Scientist: The target is an Actinomyces flavodoxin-like domain-containing protein: MATALIVVESYFGNTRLIAEAVAAGMIEGGVDTQVVDVSQAPSALPADLDLLVLGAPTHNRGLPTAVSRTKAREQAGSGEASPGIGEWLATTAIPASTDAAAFDTVISKGWLSGSAAKAIAKALQRHQGRRTSSVRSFVVTASKGPLADGEKTDAHSWGRELAASANGR

The starting binder is an antibody Fv: VH: QVQLVQSGAEVKKPGASVKVSCKASGYKYRKVSFHWVRQAPGQGLEWMGYIRLYNGKTKYNEKFKGKATMTSDTSASTAYMELSSLRSDDTAVYYCARNQEHLFPGLDYWGQGTTVTVSS VL: DIVMTQSPSTLSASVGDRVTITCKASQSIDDYLAWYQQKPGKAPKLLISDADLLQSGVPSRFSGSGSGTEFTLTISSLQPDDFATYFCQQYYDPPMTFGQGTKLEIK

In silico complex, binder last:
């Protein structure tokens, strides 16, 4: 049975809700899937991990930074500074046989908005020498949410797609 | 696998209109835009505009406003482009292509093209 | 409109050569640039998105670089399948304009 890990950075719960919906779709598709916050993510990945899924909210057209995290934590009323997805990727080795996928949450701002998922894909190529097999964005209606209608259903469907790809490999 | 299949070649007289279709198969993701790109014989690629599948919102290259009308049928996963008042310089291959909204990774899937020939 | 200017317009090269195609934007487009390959009678195929992200299934001999106004597509060791016309396209601001194309021909 294929195994997957979803590592998520989230401040208002919306990116975590997407991660959980993706995991539910992957589990329905027969992939043993665990979701962890980036603050709890392992520094070493199992050599037999089939799929790594990375998720972050989009801040200032990209991945959260130390500054934007501080602002988000203040708005969420939570306290502990910790590294995010960008920093975790820079220091974590991903096994050569592990496929990678990325997602983000975005506030809809019209045609040309930035994407944390795009930043993750670039980081994977730049730091790990690998291509991202699938990338998706999910819309929140405001910084604190909620998710736009249908986004959790879309995330679940994407999870099933990821599972089918992982099992068909 | 996502596949875009376009309607067949058309031969039209000046002044007529034509409606080209573009059907996506294997497609489940709602947040896509269908772009229309033309290529006149021996020429480069020219962006005509897009339509967002899930809400029908359009953006036109100003050059083609009044010439092209883009519509969609979300339930059939199909985009359409109608060209009106055809002239001989509308002779071209018309491609549909897909873009994932918010990510803008480029036009990742293309239809096979529809040749429209306008001659008297 | 943002004008995309490719150079050269035609490039002759041999199998095994390293080739570079340049695309210049009339204003900054950040990294909102794609590269396409088109063979005669076929639809274009996306090679690279966002200036440097290789698409799935594209050989690793292709690479992209640049940001702002100047971008390059590089093929590190030319193969027979690579003789085609290459287009850049910006998607920073509508209309989403293409470069005029670079025809890569066998020497």
């Amino acid at each position: 049975m294929a195994t997957a890990l979803i590592v998520v950075e989230s401040y208002f719960g919306n990116t975590r809700l997407i991660a959980e919906a993706v995991a539910a779709g992957m589990i329905e598709g027969g992939v043993d899937t665990q979701v962890v916050d980036v603050s709890q993510a392992p520094s070493a990945l199992p050599a037999d991990l089939d799929l790594l899924v990375l998720g972050a909210p989009t801040h200032n057209r990209g991945l959260p930074t130390a500054v934007s995290r501080t602002k988000a934590r203040e708005q969420a009323g939570s306290g502990e500074a910790s590294p995010g997805i960008g920093e975790w990727l820079a220091t974590t080795a991903i096994p050569a046989s592990t496929d990678a996928a990325a997602f983000d949450t975005v506030i809809s701002k019209g045609w040309l908005s930035g994407s944390a998922a795009k930043a993750i894909a670039k980081a994977l190529q730049r730091h790990q020498g690998r291509r991202t097999s699938s990338v998706r964005s999910f819309v929140v209606t405001a910084s604190k949410g909620p998710l736009a209608d249908g986004e959790k259903t879309d995330a679940h469907s994407w999870g099933r797609e990821l599972a089918a790809s992982a099992n068909g490999r | 696998q996502v596949q875009l299949v376009q309607s067949g070649a058309e031969v039209k007289k000046p002044g007529a209109s034509v409606k080209v279709s573009c059907k996506a198969s294997g497609y489940k993701y709602r947040k896509v835009s269908f772009h229309w790109v033309r290529q006149a014989p021996g020429q480069g690629l020219e962006w005509m505009g897009y339509i967002r599948l899930y809400n029908g919102k359009t953006k036109y290259n100003e050059k083609f406003k009044g010439k092209a009308t883009m519509t969609s049928d979300t339930s059939a996963s199909t985009a359409y482009m109608e060209l009106s008042s055809l002239r001989s310089d509308d002779t071209a291959v018309y491609y549909c292509a897909r873009n994932q909204e918010h990510l803008f990774p480029g036009l990742d899937y293309w239809g096979q093209g529809t040749t429209v020939t306008v001659s008297s | 409109d943002i004008v995309m200017t490719q150079s050269p317009s035609t490039l002759s090269a041999s199998v095994g050569d390293r080739v570079t195609i340049t695309c210049k934007a009339s204003q900054s487009i950040d990294d909102y640039l794609a590269w396409y390959q088109q063979k005669p009678g076929k639809a274009p195929k996306l090679l690279i998105s966002d200036a440097d992200l290789l698409q799935s299934g594209v050989p690793s001999r292709f690479s992209g670089s640049g940001s702002g106004t100047e971008f390059t597509l590089t093929i590190s060791s030319l193969q027979p399948d690579d003789f085609a016309t290459y287009f850049c396209q910006q998607y920073y601001d509508p209309p989403m304009t293409f470069g005029q194309g670079t025809k890569l021909e066998i020497k």

Where do they meet?

Colleague: All structures and binding effects here are computed, not measured. H: and L: mark the binder's heavy and light chains, target residues have no prefix, and numbering is sequential along each chain, not an antibody scheme. CDR-H1 faces the target's acidic Glu151 and Asp154, CDR-H3 lies against the Val135–Ser137 strand, and light-chain aspartates meet Lys118 and Lys122 on a helix. Both chains touch the loop residue Trp111.

Scientist: Do H:Lys31→Val, H:Arg52→His and L:Leu53→Tyr make the binder less effective?

Colleague: Yes, it is predicted to bind less effectively. In the parent sequence, our best so far, H:Lys31 forms salt bridges with Glu151 and Asp154, L:Leu53 rests against the Lys122 helix, and H:Arg52 grazes Gly110 and Trp111. Losing the lysine's charge may hurt, but this variant cannot be placed reliably on the target.

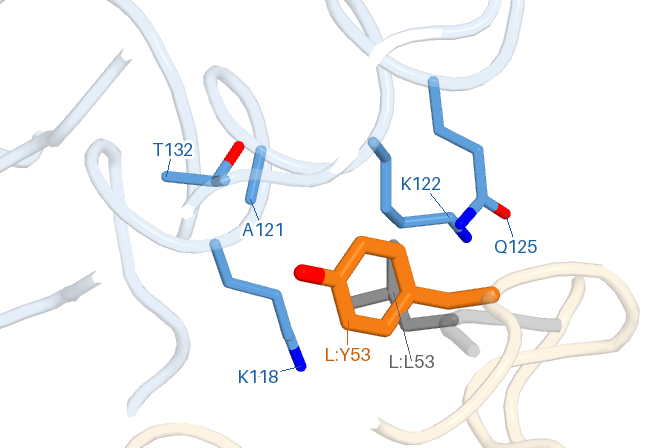
L:Leu53→Tyr near Ala121, Lys122 and Gln125, with the old side chain gray, the new one orange and target residues blue. Here and below, any dashes link polar atoms that lie close in one sampled model; the text goes by what most predictions agree on, which may be fewer bonds.

Scientist: Do H:Arg30→Lys and L:Tyr32→Met reduce affinity?

Colleague: Yes, predicted affinity falls sharply. H:Arg30 pairs with Glu151 and Asp154, while L:Tyr32 hydrogen-bonds to Arg61. Lysine has less reach and methionine lacks the hydroxyl, though without a trustworthy pose these explanations are guesses.

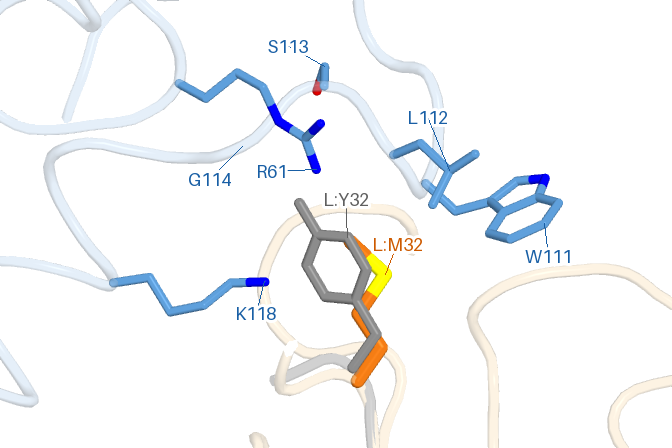
L:Tyr32→Met with Arg61, Trp111 and Leu112.

Scientist: True or false: H:Tyr50→Phe with L:Asp31→Arg would boost affinity.

Colleague: False; computed affinity goes far down, and no dependable complex emerges. H:Tyr50 originally leans on Trp111, and L:Asp31 pairs with Lys118 and Lys122. Arginine there plausibly turns attraction into repulsion.

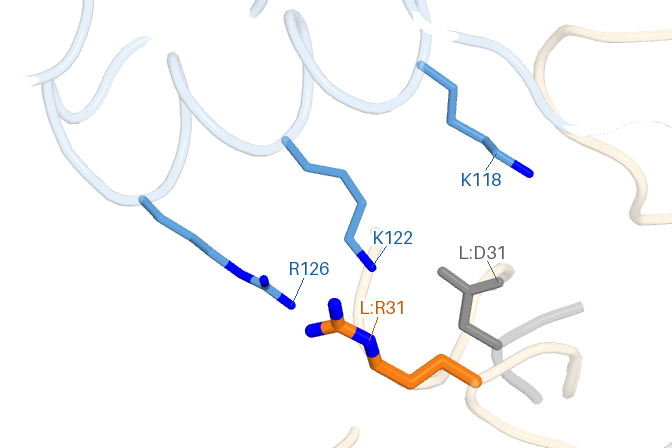
L:Asp31→Arg with Lys118, Lys122 and Arg126.

Scientist: Do H:Tyr29→Phe, L:Tyr32→Arg and L:Asp52→Arg weaken binding?

Colleague: Yes, greatly, in the prediction. The parent sequence has H:Tyr29 against Arg136, L:Tyr32 bonded to Arg61, and L:Asp52 paired with Lys122 and Arg126. The new arrangement is uncertain, but arginines probably suit those basic partners poorly.

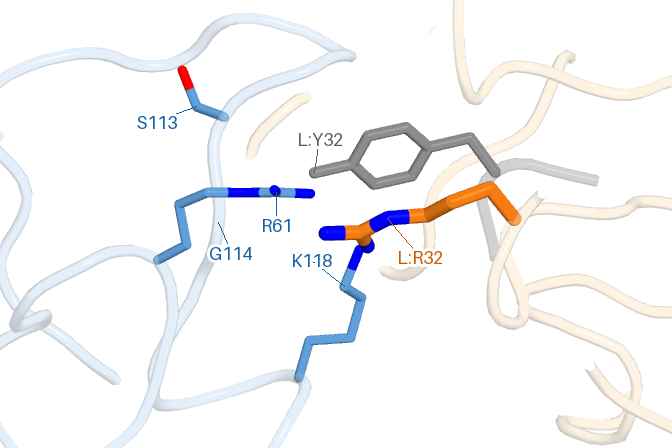
L:Tyr32→Arg with Arg61, Ser113 and Lys118.

Scientist: Do H:Arg30→His, H:Arg52→Val and H:Phe104→Trp give better affinity than the parent sequence has?

Colleague: No, much poorer predicted affinity, with no reliable pose. H:Arg52 and H:Phe104 only brush the Trp111 loop beforehand. Mostly neutral histidine is unlikely to keep H:Arg30's salt bridges, though any of the swaps could contribute.

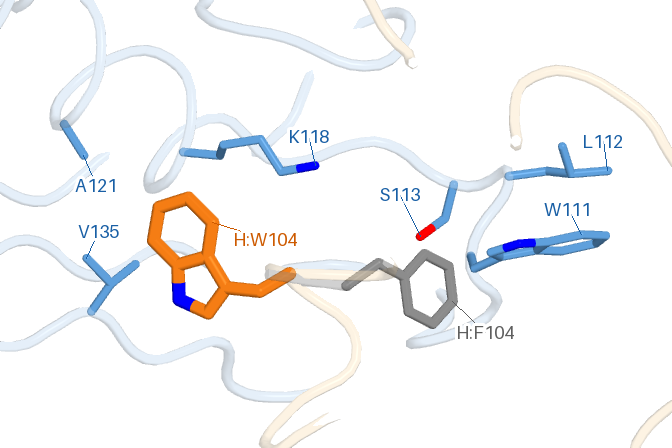
H:Phe104→Trp with Trp111, Ser113 and Lys118.

Scientist: Does H:Arg30→His with L:Ser56→Asp render the binder less effective?

Colleague: Yes, far less effective, as modelled. L:Ser56 only skims Arg131, and the variant's placement is unresolved. Every variant replacing H:Arg30 so far fares badly, suggesting its hold on the acidic patch matters.

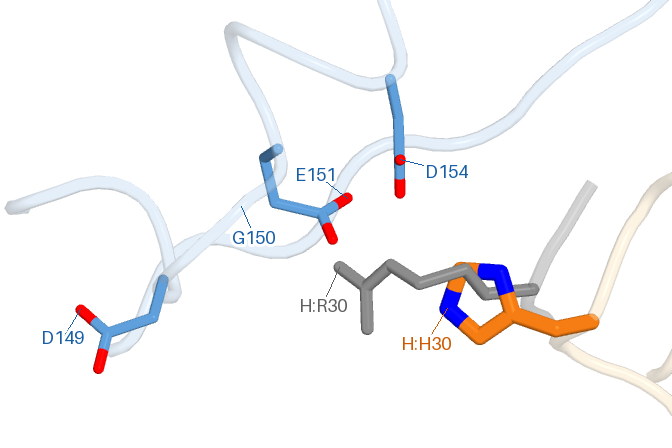
H:Arg30→His with Gly150, Glu151 and Asp154.

Scientist: Do H:Glu101→Asn and H:Leu103→Lys, both in CDR-H3, reduce affinity?

Colleague: No, predicted affinity rises greatly, and this becomes the parent sequence. H:Glu101 has no stable partner, whereas asparagine hydrogen-bonds to the Val135 backbone. H:Leu103 lies along Val135–Ser137; lysine fits against Val106, Gly110, Ser115 and Ser137, bonding to Ser113 and the backbones of Ser108, Gly110 and Gly114. Its amine probably suits the loop's carbonyl oxygens, although neither swap is isolated. Elsewhere, H:Tyr27, H:Gln100 and H:Phe104 gain packing, while H:Tyr50 leaves Trp111.

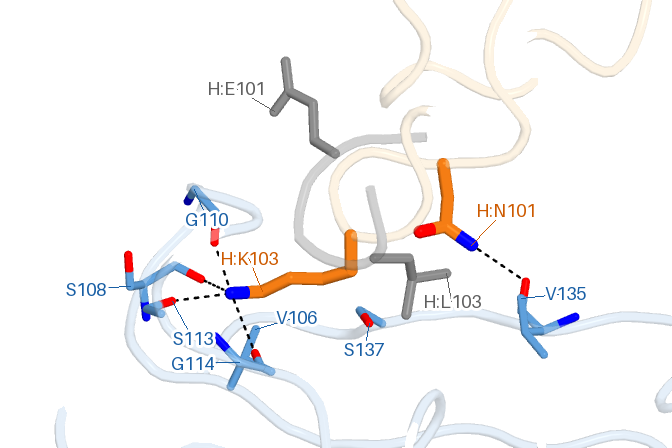
H:Leu103→Lys and H:Glu101→Asn with Ser108, Gly110, Ser113 and Val135.

Scientist: True or false: H:Tyr27→Pro with L:Gln55→Arg would boost affinity.

Colleague: True, computed affinity goes up, and both carry forward. Proline touches Glu161 as tyrosine does, and arginine keeps the hydrogen bond from its own backbone to Arg131, so these contacts hardly explain the gain. It may be indirect: H:Gln100 now bonds to the Val135 backbone, and L:Tyr32 to Arg61.

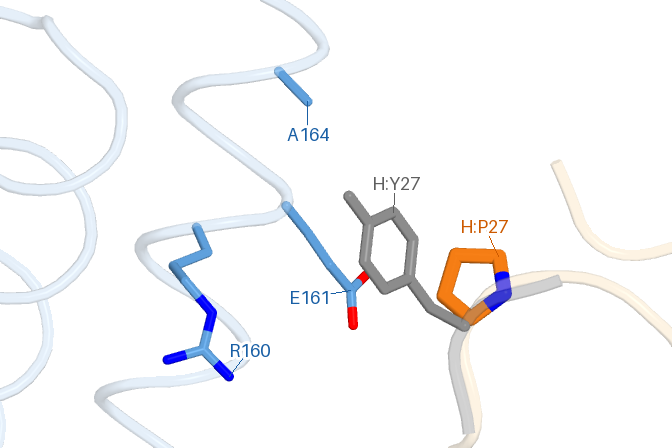
H:Tyr27→Pro with Arg160, Glu161 and Ala164.

Scientist: Do H:Pro27→Tyr, H:Lys31→Arg and L:Met96→Phe weaken binding?

Colleague: No, they strengthen predicted binding, giving a new parent sequence. The restored tyrosine covers Ser157 and Arg160 as well as Glu161. H:Arg31 keeps the Glu151 salt bridge, trading bonds to Asp154 and Ser137 for packing against Val139. L:Phe96 sits on Trp111, like the methionine. H:Tyr29 also gains contacts with Asp154, Ser157 and Trp158. Broader packing may outweigh the lost polar links, which include H:Arg30 to Glu151 and L:Tyr32 to Arg61.

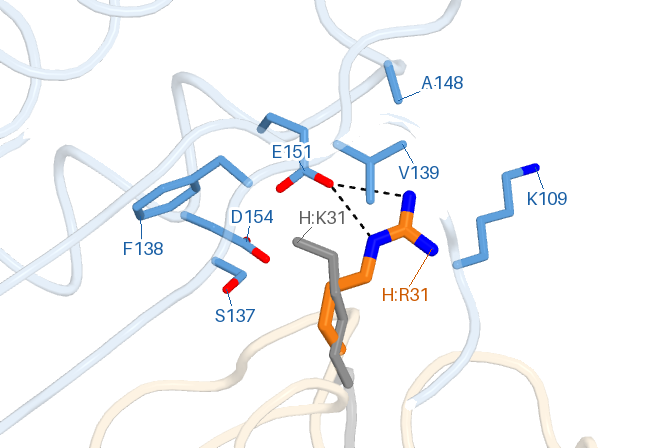
H:Lys31→Arg with Ser137, Val139, Glu151 and Asp154.

Scientist: Do H:Asn55→Ser and L:Tyr91→Phe give better affinity than that parent sequence has?

Colleague: No, much poorer modelled affinity. Neither residue at H:55 steadily touches the target. In CDR-L3, L:Tyr91 bonds through its backbone to Trp111, which phenylalanine merely grazes, and H:Tyr29 loses Ser157 and Trp158. Phenylalanine has the same backbone, so a shift in seating seems likely, but the cause is unclear.

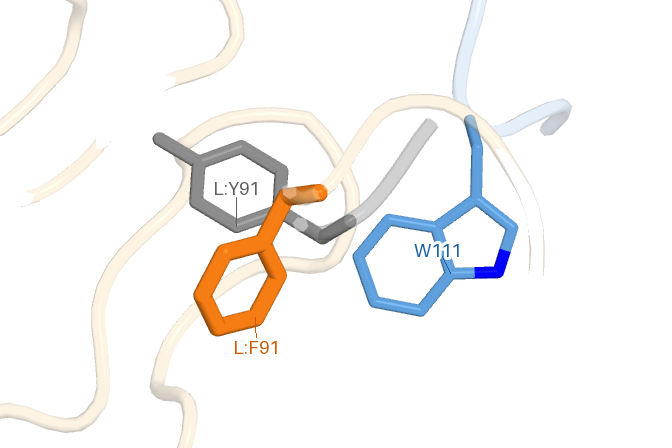
L:Tyr91→Phe with Trp111.

Scientist: Do H:Arg52→Tyr, H:His102→Pro and L:Tyr32→Lys make the binder less effective?

Colleague: Yes, it is expected to bind far less well. H:His102 bonds to the Ser108 backbone and nestles against Lys109, Gly110 and Ser137; proline, which cannot donate a hydrogen bond, scarcely reaches that loop. L:Lys32 retains the Leu112 contact but brings positive charge near Lys118. Both could hurt, while H:52 just brushes Lys109 either way.

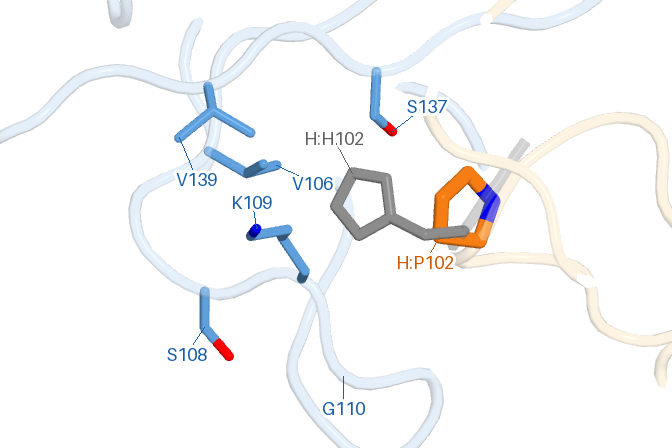
H:His102→Pro with Ser108, Lys109, Gly110 and Ser137.

Scientist: Do H:Arg30→Leu and H:Gln100→Asp reduce affinity?

Colleague: Yes, predicted affinity drops steeply. Leucine keeps its backbone bond to Asp154 but loses the salt bridge and the Gly150 contacts. Aspartate pairs with Arg136 but gives up glutamine's packing and hydrogen bond at Val135. The new charge pair apparently cannot compensate.

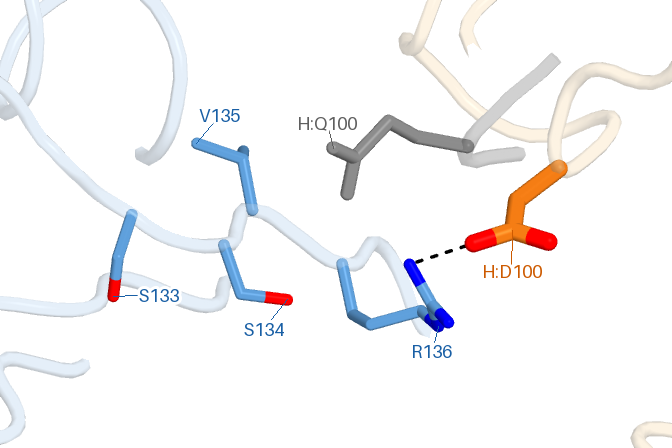
H:Gln100→Asp with Ser134, Val135 and Arg136.

Scientist: True or false: H:Gln100→Glu with H:His102→Pro would boost affinity.

Colleague: False; computed affinity is much lower. Glutamate engages Ser134 and Arg136 but lacks the amide that bonds to the Val135 backbone. Proline again forfeits histidine's hold on the loop, so either swap may be responsible.

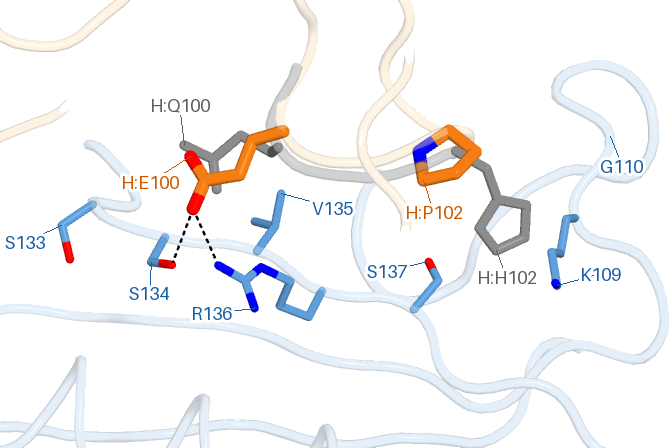
H:His102→Pro and H:Gln100→Glu with Lys109, Ser134, Val135 and Arg136.

Scientist: Do H:Asn55→Ser and H:His102→Pro weaken binding?

Colleague: Yes, predicted binding is far weaker. Histidine's contacts vanish, and neighbouring H:Gln100 and H:Lys103 lose some packing. H:55 has no lasting contact before or after, making proline the likelier cause, although both variants carrying H:Ser55 fare badly too.

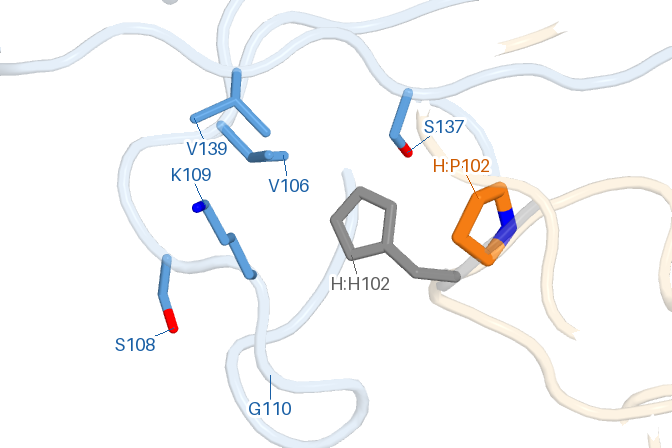
H:His102→Pro with Val106, Ser108, Gly110 and Ser137.

Scientist: Which design comes out best overall?

Colleague: The one carrying H:Lys31→Arg, H:Glu101→Asn, H:Leu103→Lys, L:Gln55→Arg and L:Met96→Phe. Its interface is confidently modelled, and it is predicted to bind far better than the start: VH: QVQLVQSGAEVKKPGASVKVSCKASGYKYRRVSFHWVRQAPGQGLEWMGYIRLYNGKTKYNEKFKGKATMTSDTSASTAYMELSSLRSDDTAVYYCARNQNHKFPGLDYWGQGTTVTVSS VL: DIVMTQSPSTLSASVGDRVTITCKASQSIDDYLAWYQQKPGKAPKLLISDADLLRSGVPSRFSGSGSGTEFTLTISSLQPDDFATYFCQQYYDPPFTFGQGTKLEIK

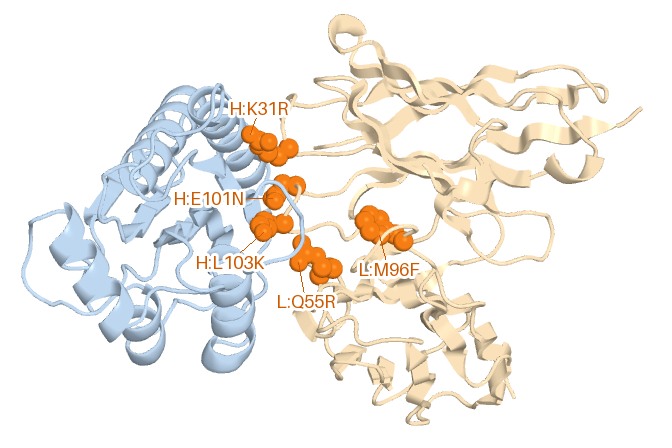
The final complex, with the target pale blue, the binder pale orange and side chains that differ from the start as orange spheres.

Scientist: What does this target want from a binder?

Colleague: The swaps come in groups, so individual preferences are inferences. The predictions favor hydrogen-bond donors in CDR-H3 that reach target backbone: amides at H:100 and H:101 for Val135, and histidine at H:102 and lysine at H:103 for the Ser108–Ser115 loop. They favor arginines at H:30 and H:31 facing Asp154 and Glu151, tyrosines at H:27 and H:29 along that helix, aspartates at L:31, L:50 and L:52 facing Lys118 and Lys122, and L:Tyr91 and L:Phe96 beside Trp111. They disfavor proline at H:102, acids at H:100, replacing H:Arg30, and positive charges at L:31, L:32 or L:52 beside the basic helix.